# Recognition of a helical surface on a bacterial DNA-binding protein

The surface covered by the binder is mostly helical, with exposed hydrophobic side chains lying among charged ones. It belongs to a DNA-binding protein from Pseudomonadota, and the sequence used may be a single domain. Its partner is a helical minibinder of 80 residues.

Target: MSVRQKKQELLEAMHRARAMEPSSFVPNKLLDTLIQRMQLKNDAELCRVLEVQPPIISKIRHRKLNVGATILLRMHEKSNIPIRELKELTAEARTETPPPTHH

Starting binder: MSEAKRRRMREIIRIAARDYGVDPDDPEHAKFFEEIEIIIADEAEERGVLSEEVGDAFDDLVLTMSEHKLIMYLAAKAAQ

Predicted structure:
């Protein structure tokens, strides 16, 4: 096996590990509260219940997309959590610093 | 304004009303809801947010205006 092939295999393994890791390790008060209260397993099930595409939830979790009114209202409709509480959770999620990667 | 948008506006108004503790089916509040529905629909048309391409802007306007109108309504009732 050539050095080039070994480097490619290592790079692909690192990419797979990062794909499995980033969204599951970033806490987000809004999304984690929704998952818990709706008795869901993960972001994928949350995407299905909210009827939004997975990139939208991933961007919200990593604070790359603010929660707009349409998604906020859908969260309310599916969870029965009051709009005011969802707004508070959204504000808390936006101000959180991602935890150290040690955990 | 399309019938789909009018239905969506009513849904959002009802959500906001319940969040503020105002029963949207109570006849006591019927005139209030009739009035804000007209006001919000007029504002949505004037701001040009009725197209399907700006749906989040429509929802934001309706929710924000509903909350403001509900706050003012409750304040006026408390002053009576």
């Amino acid at each position: 096996m050539s050095v080039r092939q070994k480097k490619q295999e290592l790079l692909e393994a690192m990419h797979r590990a990062r794909a499995m890791e980033p969204s599951s390790f970033v806490p987000n008060k809004l999304l984690d509260t929704l998952i818990q209260r709706m008795q869901l397993k993960n972001d994928a099930e949350l995407c299905r219940v909210l009827e939004v595409q997975p990139p939208i939830i991933s961007k919200i979790r990593h604070r790359k997309l603010n929660v707009g009114a349409t998604i906020l209202l859908r969260m309310h409709e599916k969870s029965n959590i009051p709009i005011r509480e969802l707004k508070e959770l959204t504000a808390e999620a936006r101000t959180e610093t991602p935890p150290p990667t040690h955990h | 304004m399309s019938e789909a948008k009018r239905r969506r506006m009513r849904e959002i108004i009802r959500i906001a009303a319940r969040d503020y503790g105002v029963d949207p089916d109570d006849p006591e509040h019927a005139k209030f809801f009739e009035e804000i529905e007209i006001i919000i629909a007029d504002e949505a048309e004037e701001r040009g947010v009725l197209s399907e391409e700006v749906g989040d802007a429509f929802d934001d306007l309706v929710l924000t205006m509903s909350e403001h109108k509900l706050i003012m309504y409750l304040a006026a009732k408390a002053a009576q």

All structures and binding effects described here are computed, not measured.

In the starting model, binder helix 1 lays I12 against target L73, and I15 against target L73, H76 and I83. Binder helix 3 adds L63, also against L73, and polar contacts surround this hydrophobic patch. Each mutant is made from the best design so far and compared with it.

## Helix 3 beside target A69 and T70

G55M scores far below the starting design. Binder G55 only grazes target T70, and with methionine there the binder cannot be placed reliably. So faint a contact does not explain the result, though the site may be poorly suited to a long side chain.

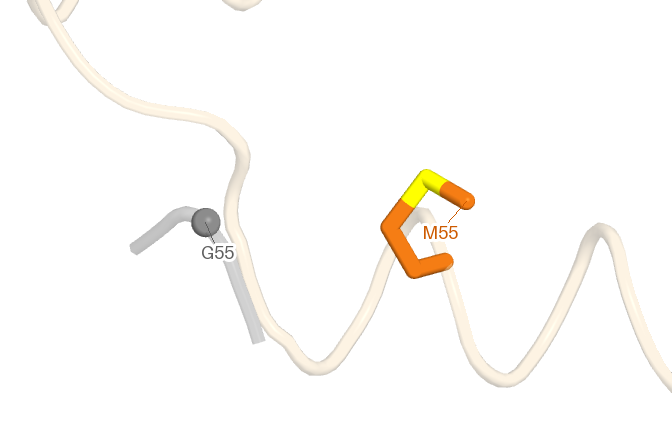
G55M is overlaid on the earlier pose, with the old side chain gray and the new one orange; target residues, blue in other close-ups, are too distant to be drawn. Here and below, any dashes link polar atoms that lie close in one sampled model; a bond that most other predictions lack is treated as absent in the text.

D59H brings a large predicted loss. Binder D59 rests against target A69 and L73 and hydrogen-bonds to T70, whereas the mutant has no dependable docked position. The bulkier imidazole probably cannot reproduce the fit of the small carboxylate.

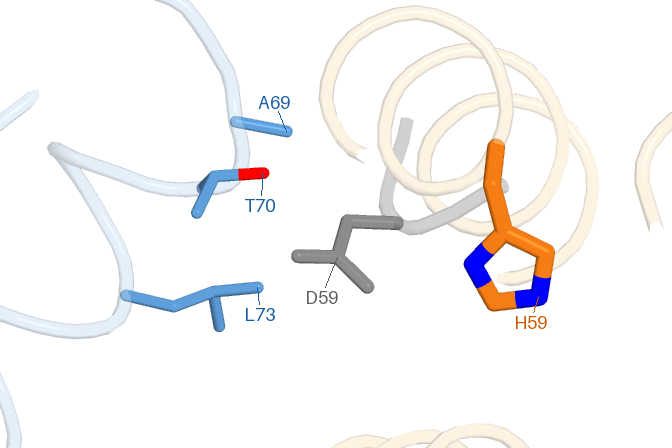
D59H is superimposed on the earlier pose beside target A69, T70 and L73.

The double mutant D56E+L63Y ranks much lower. Binder D56 hydrogen-bonds to the backbone of target A69 and T70 and to the T70 side chain, while binder L63 meets target L73. With both enlarged, the model finds no convincing complex. Glutamate may overreach or tyrosine may crowd the patch, and the two effects cannot be separated.

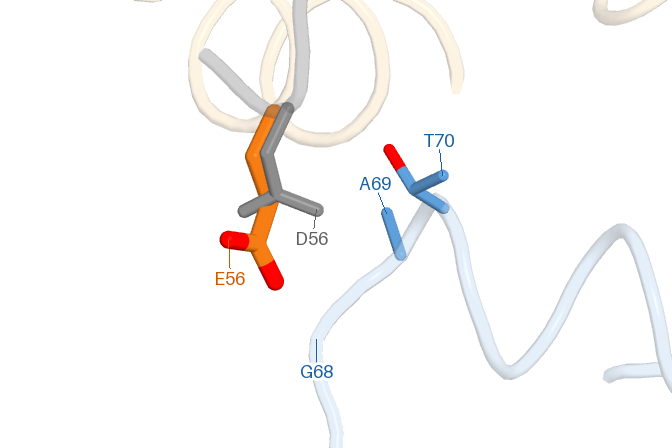
D56E is shown with target G68, A69 and T70.

R18K+D60T scores above the start and becomes the best design so far. Binder position 18 has no stable target contact as arginine or lysine, and position 60 only brushes target A69 as aspartate or threonine. These contacts leave the gain unexplained. Both mutations are carried forward.

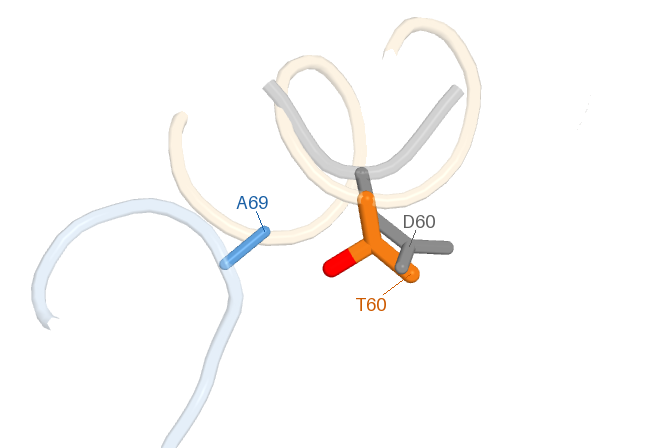
D60T appears next to target A69.

## The polar border, from target T70 to R84

For Y20Q+D56L, the predicted loss is large. Binder Y20 lies against target R84, and binder D56 sits against target G68 while hydrogen-bonding to A69 and T70. The mutant's placement is uncertain. Leucine cannot accept those hydrogen bonds and glutamine lacks the aromatic face, so either change could be responsible.

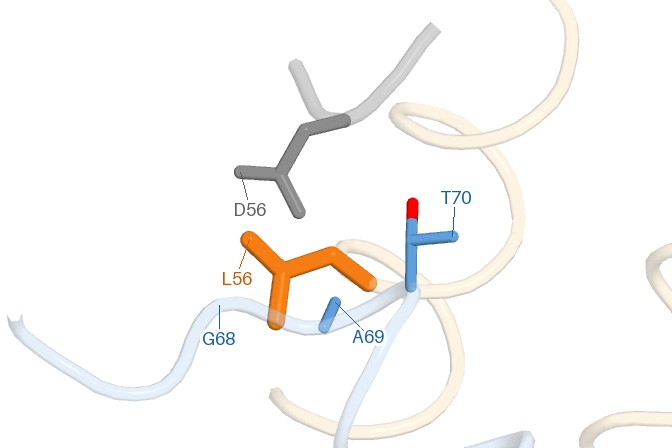
D56L is laid onto the earlier pose near target G68, A69 and T70.

D19K+D56T falls far below the best design so far. Binder D19 nestles against target P82, I83 and R84, hydrogen-bonds to the backbone of the latter two, and forms a salt bridge with R84. No clear binding mode survives the mutations. Lysine reverses the charge beside that arginine, and threonine may be too short to replace binder D56, but neither effect is isolated.

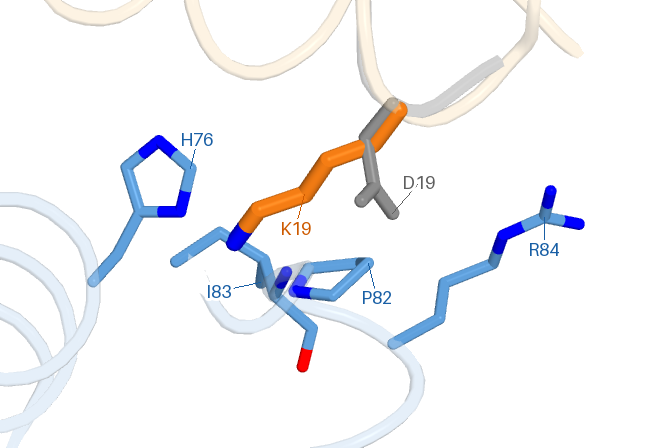
D19K, placed on the earlier pose, is shown with target H76, P82, I83 and R84.

R8A ranks far lower. Binder R8 forms a salt bridge with target E77, and trimming it to a methyl group leaves the complex poorly defined. The charge pair plausibly helps hold helix 1 in register, although a single substitution cannot separate charge from reach.

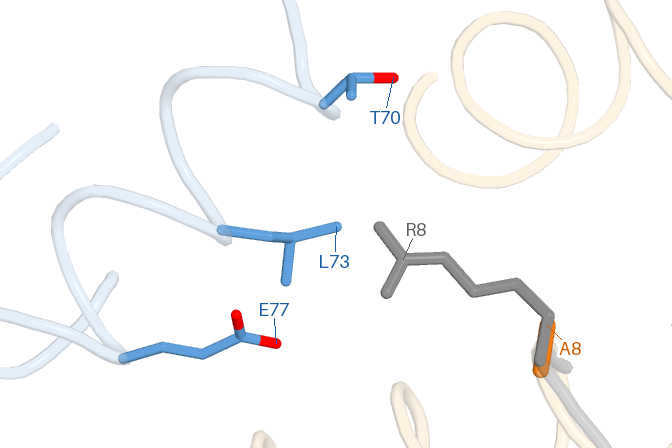
R8A is overlaid on the earlier pose with target T70, L73 and E77.

Y20Q on its own gives a large predicted loss. Without the tyrosine ring against target R84, the binder has no reliable orientation, which suggests that the arginine needs a broad, flat partner. This mutation would suffice to account for the result of Y20Q+D56L, so that pair says little about leucine at binder position 56.

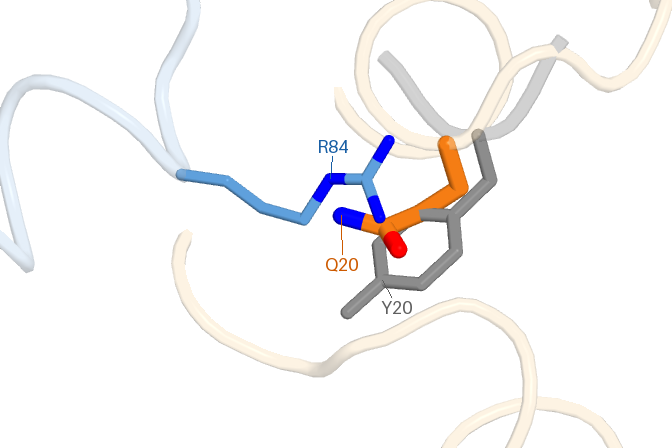
Y20Q is set on the earlier pose beside target R84.

With D19H+Y20F, the design scores far below the best so far. Both original binder residues engage target R84, and the mutant cannot be docked with confidence. Phenylalanine keeps the ring but drops the hydroxyl, while histidine removes the negative charge. Losing the carboxylate is a plausible cause, but the pair does not establish it.

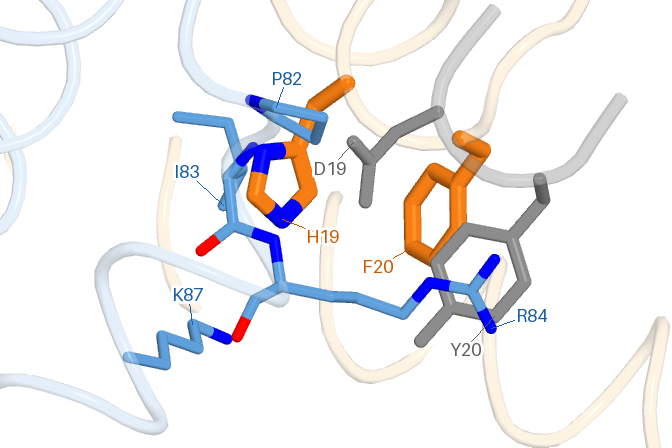
D19H+Y20F is superimposed on the earlier pose with target P82, I83, R84 and K87.

## The flanks of binder D56 and D59

A large predicted loss follows G55R. The faint contact between binder G55 and target T70 gives way to an unresolved complex. Arginine and methionine differ in charge yet fare alike, which points to bulk, or to a backbone preference for glycine.

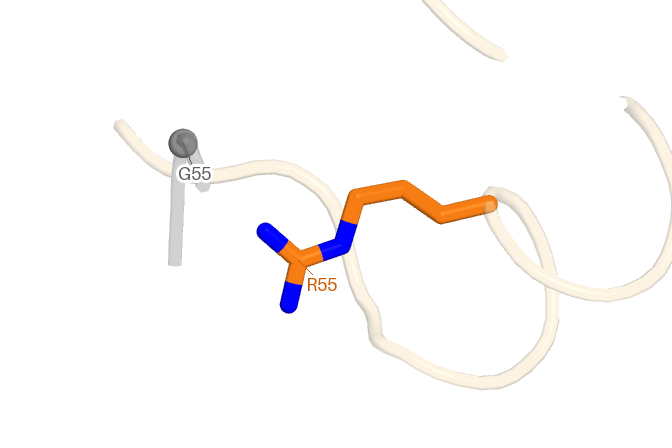
G55R is laid onto the earlier pose, with no target residue near enough to be drawn.

The reversion T60D ranks lower, so threonine stays. Either residue makes only glancing contact with target A69. Because binder K18 is retained, this comparison shows that T60 itself contributes. It may help by removing a negative charge near binder D56 and D59, though the target contacts offer no explanation.

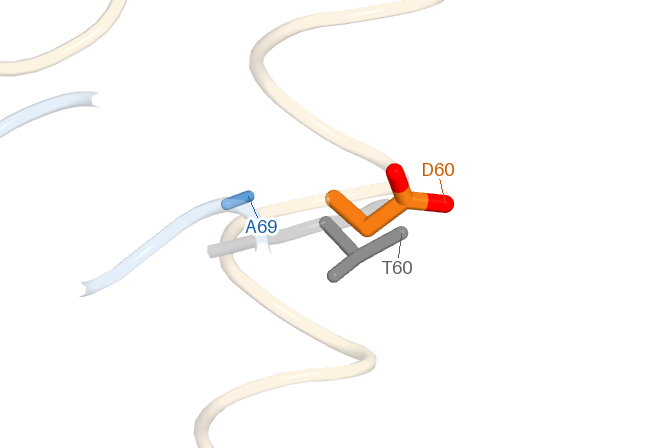
T60D is shown beside target A69.

G55Q+D56E scores far below the best design so far. The pair adds a side chain at binder position 55 and lengthens the one that hydrogen-bonds to target A69 and T70, and no trustworthy arrangement emerges. Since other replacements of G55 are costly alone, the loss cannot be assigned to glutamate.

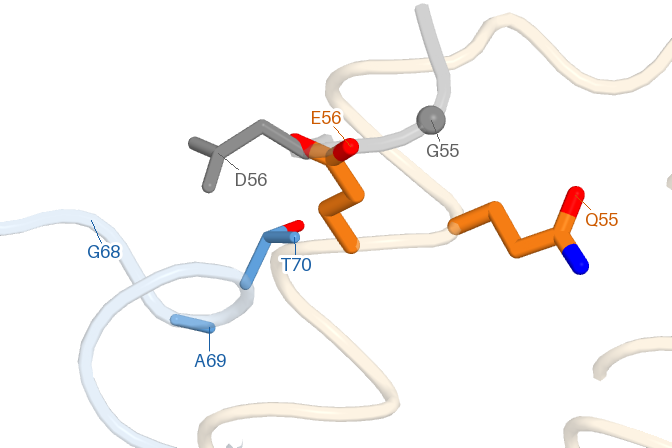
G55Q+D56E is overlaid on the earlier pose near target G68, A69 and T70.

## Contacts around target R84 and A69

Y20W ranks lower than the best design so far. Tryptophan still lies against target R84, as tyrosine does, and the penalty is milder than with glutamine. An aromatic face seems to preserve part of the interaction, with the larger indole perhaps fitting less well.

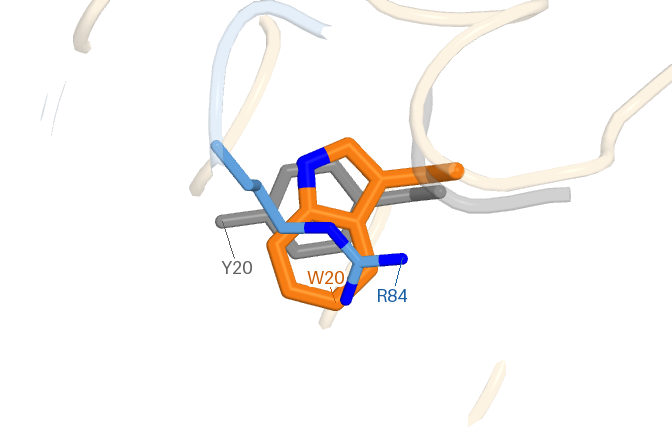
Y20W is shown against target R84.

Y20D produces a large predicted loss. Aspartate could in principle pair with target R84, yet exchanging the ring for it leaves the binder without a settled position. Taken with glutamine and tryptophan, this implies that aromatic surface matters more here than complementary charge.

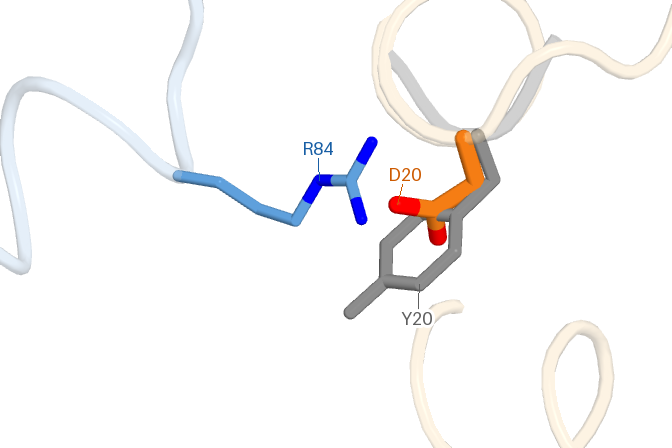
Y20D, superimposed on the earlier pose, appears with target R84.

D19S+D59H ranks much lower. It removes the binder carboxylates that engage target I83 and R84 at one site and T70 at the other, and the predicted complex becomes unreliable. D59H is already very costly alone, so the effect of serine remains unknown.

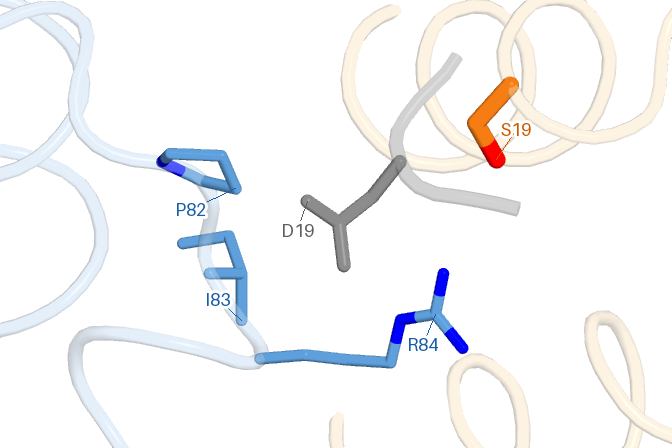
D19S is placed on the earlier pose with target P82, I83 and R84.

T60M scores far below the best design so far. Methionine makes fuller contact with target A69 than threonine does, but elsewhere binder D19 and Y20 lose their packing against target R84, and the D19 salt bridge goes too. The longer side chain may shift the binder, gaining a local contact at the expense of more valuable ones.

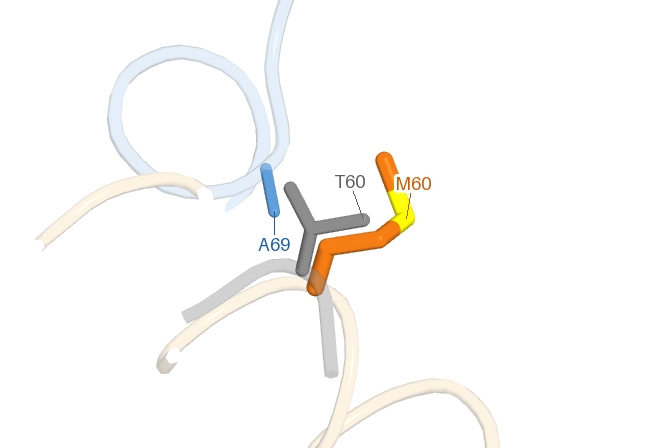
T60M is shown next to target A69.

## Target E77 and the N-terminal helix

E11H yields a predicted gain and is carried forward. Binder E11 holds a negative charge close to target E77, whereas histidine hydrogen-bonds to that glutamate and rests against it. The benefit probably comes from replacing repulsion with attraction, at the same target residue that pairs with binder R8.

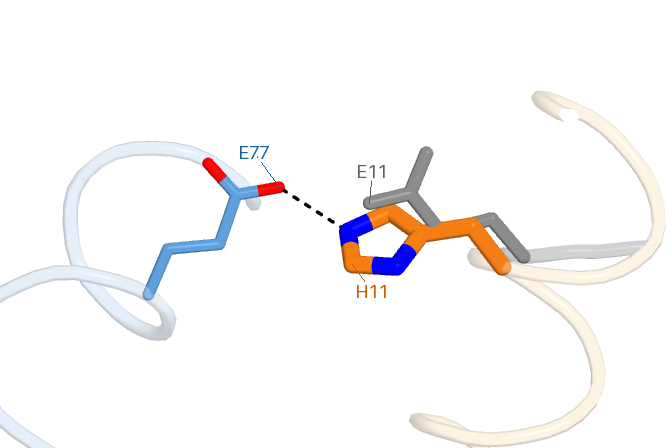
E11H is shown with target E77.

K69A scores above the design carrying E11H and is also kept. Binder K69 has no lasting target contact, but alanine in its place sits against target L10. Binder helix 2 gains contacts too: E35 forms a salt bridge with target K6, and I39 meets target V3 and K6. Meanwhile, binder D19 gives up its hydrogen bond to the backbone of target I83. Removing a long, positive side chain plausibly lets the target's lysine-bearing N-terminal helix settle closer.

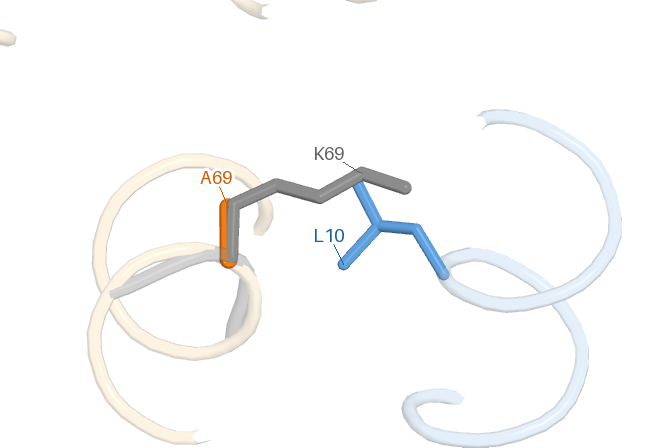
Binder K69A is shown near target L10, with the old binder laid onto the new pose.

## The whole interface

The best design overall is E11H+R18K+D60T+K69A. It ranks far higher than the start, and its interface is predicted with confidence.

Final binder: MSEAKRRRMRHIIRIAAKDYGVDPDDPEHAKFFEEIEIIIADEAEERGVLSEEVGDAFDTLVLTMSEHALIMYLAAKAAQ

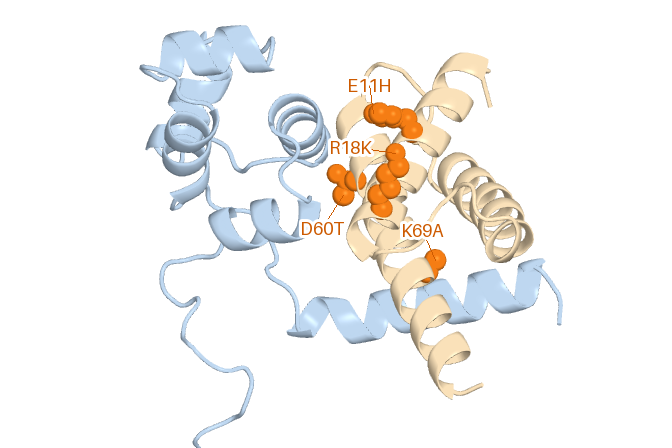
The final complex is shown with the target pale blue, the binder pale orange and the side chains that differ from the start as orange spheres.

The predictions favor a hydrophobic center bordered by closely fitted polar groups. Binder I12 and I15, which are never varied, cover target L73. Binder D56 and D19 hydrogen-bond to the backbone where target helices begin, at A69 and T70 and at R84, a role well suited to aspartate, although both are changed only alongside other mutations. Single mutants support aspartate at binder position 59 for target T70, tyrosine at 20 for target R84, and arginine at 8 with histidine at 11 for target E77.

Along the target's N-terminal helix, the predictions favor a small nonpolar residue at binder position 69, facing target L10. In the final model, binder M65 and M72 also cover that leucine, while binder E35 pairs with target K6, and binder D42, E43 and E46 with target K7. These supporting positions are not tested by mutation.

The binder features to avoid, on these predictions, are a long side chain in place of G55, a nonaromatic or oversized residue at 20, an acid at 11 and lysine at 69. At position 60, threonine is preferred to both aspartate and methionine: added contact there does not appear worth a weaker predicted hold on target R84.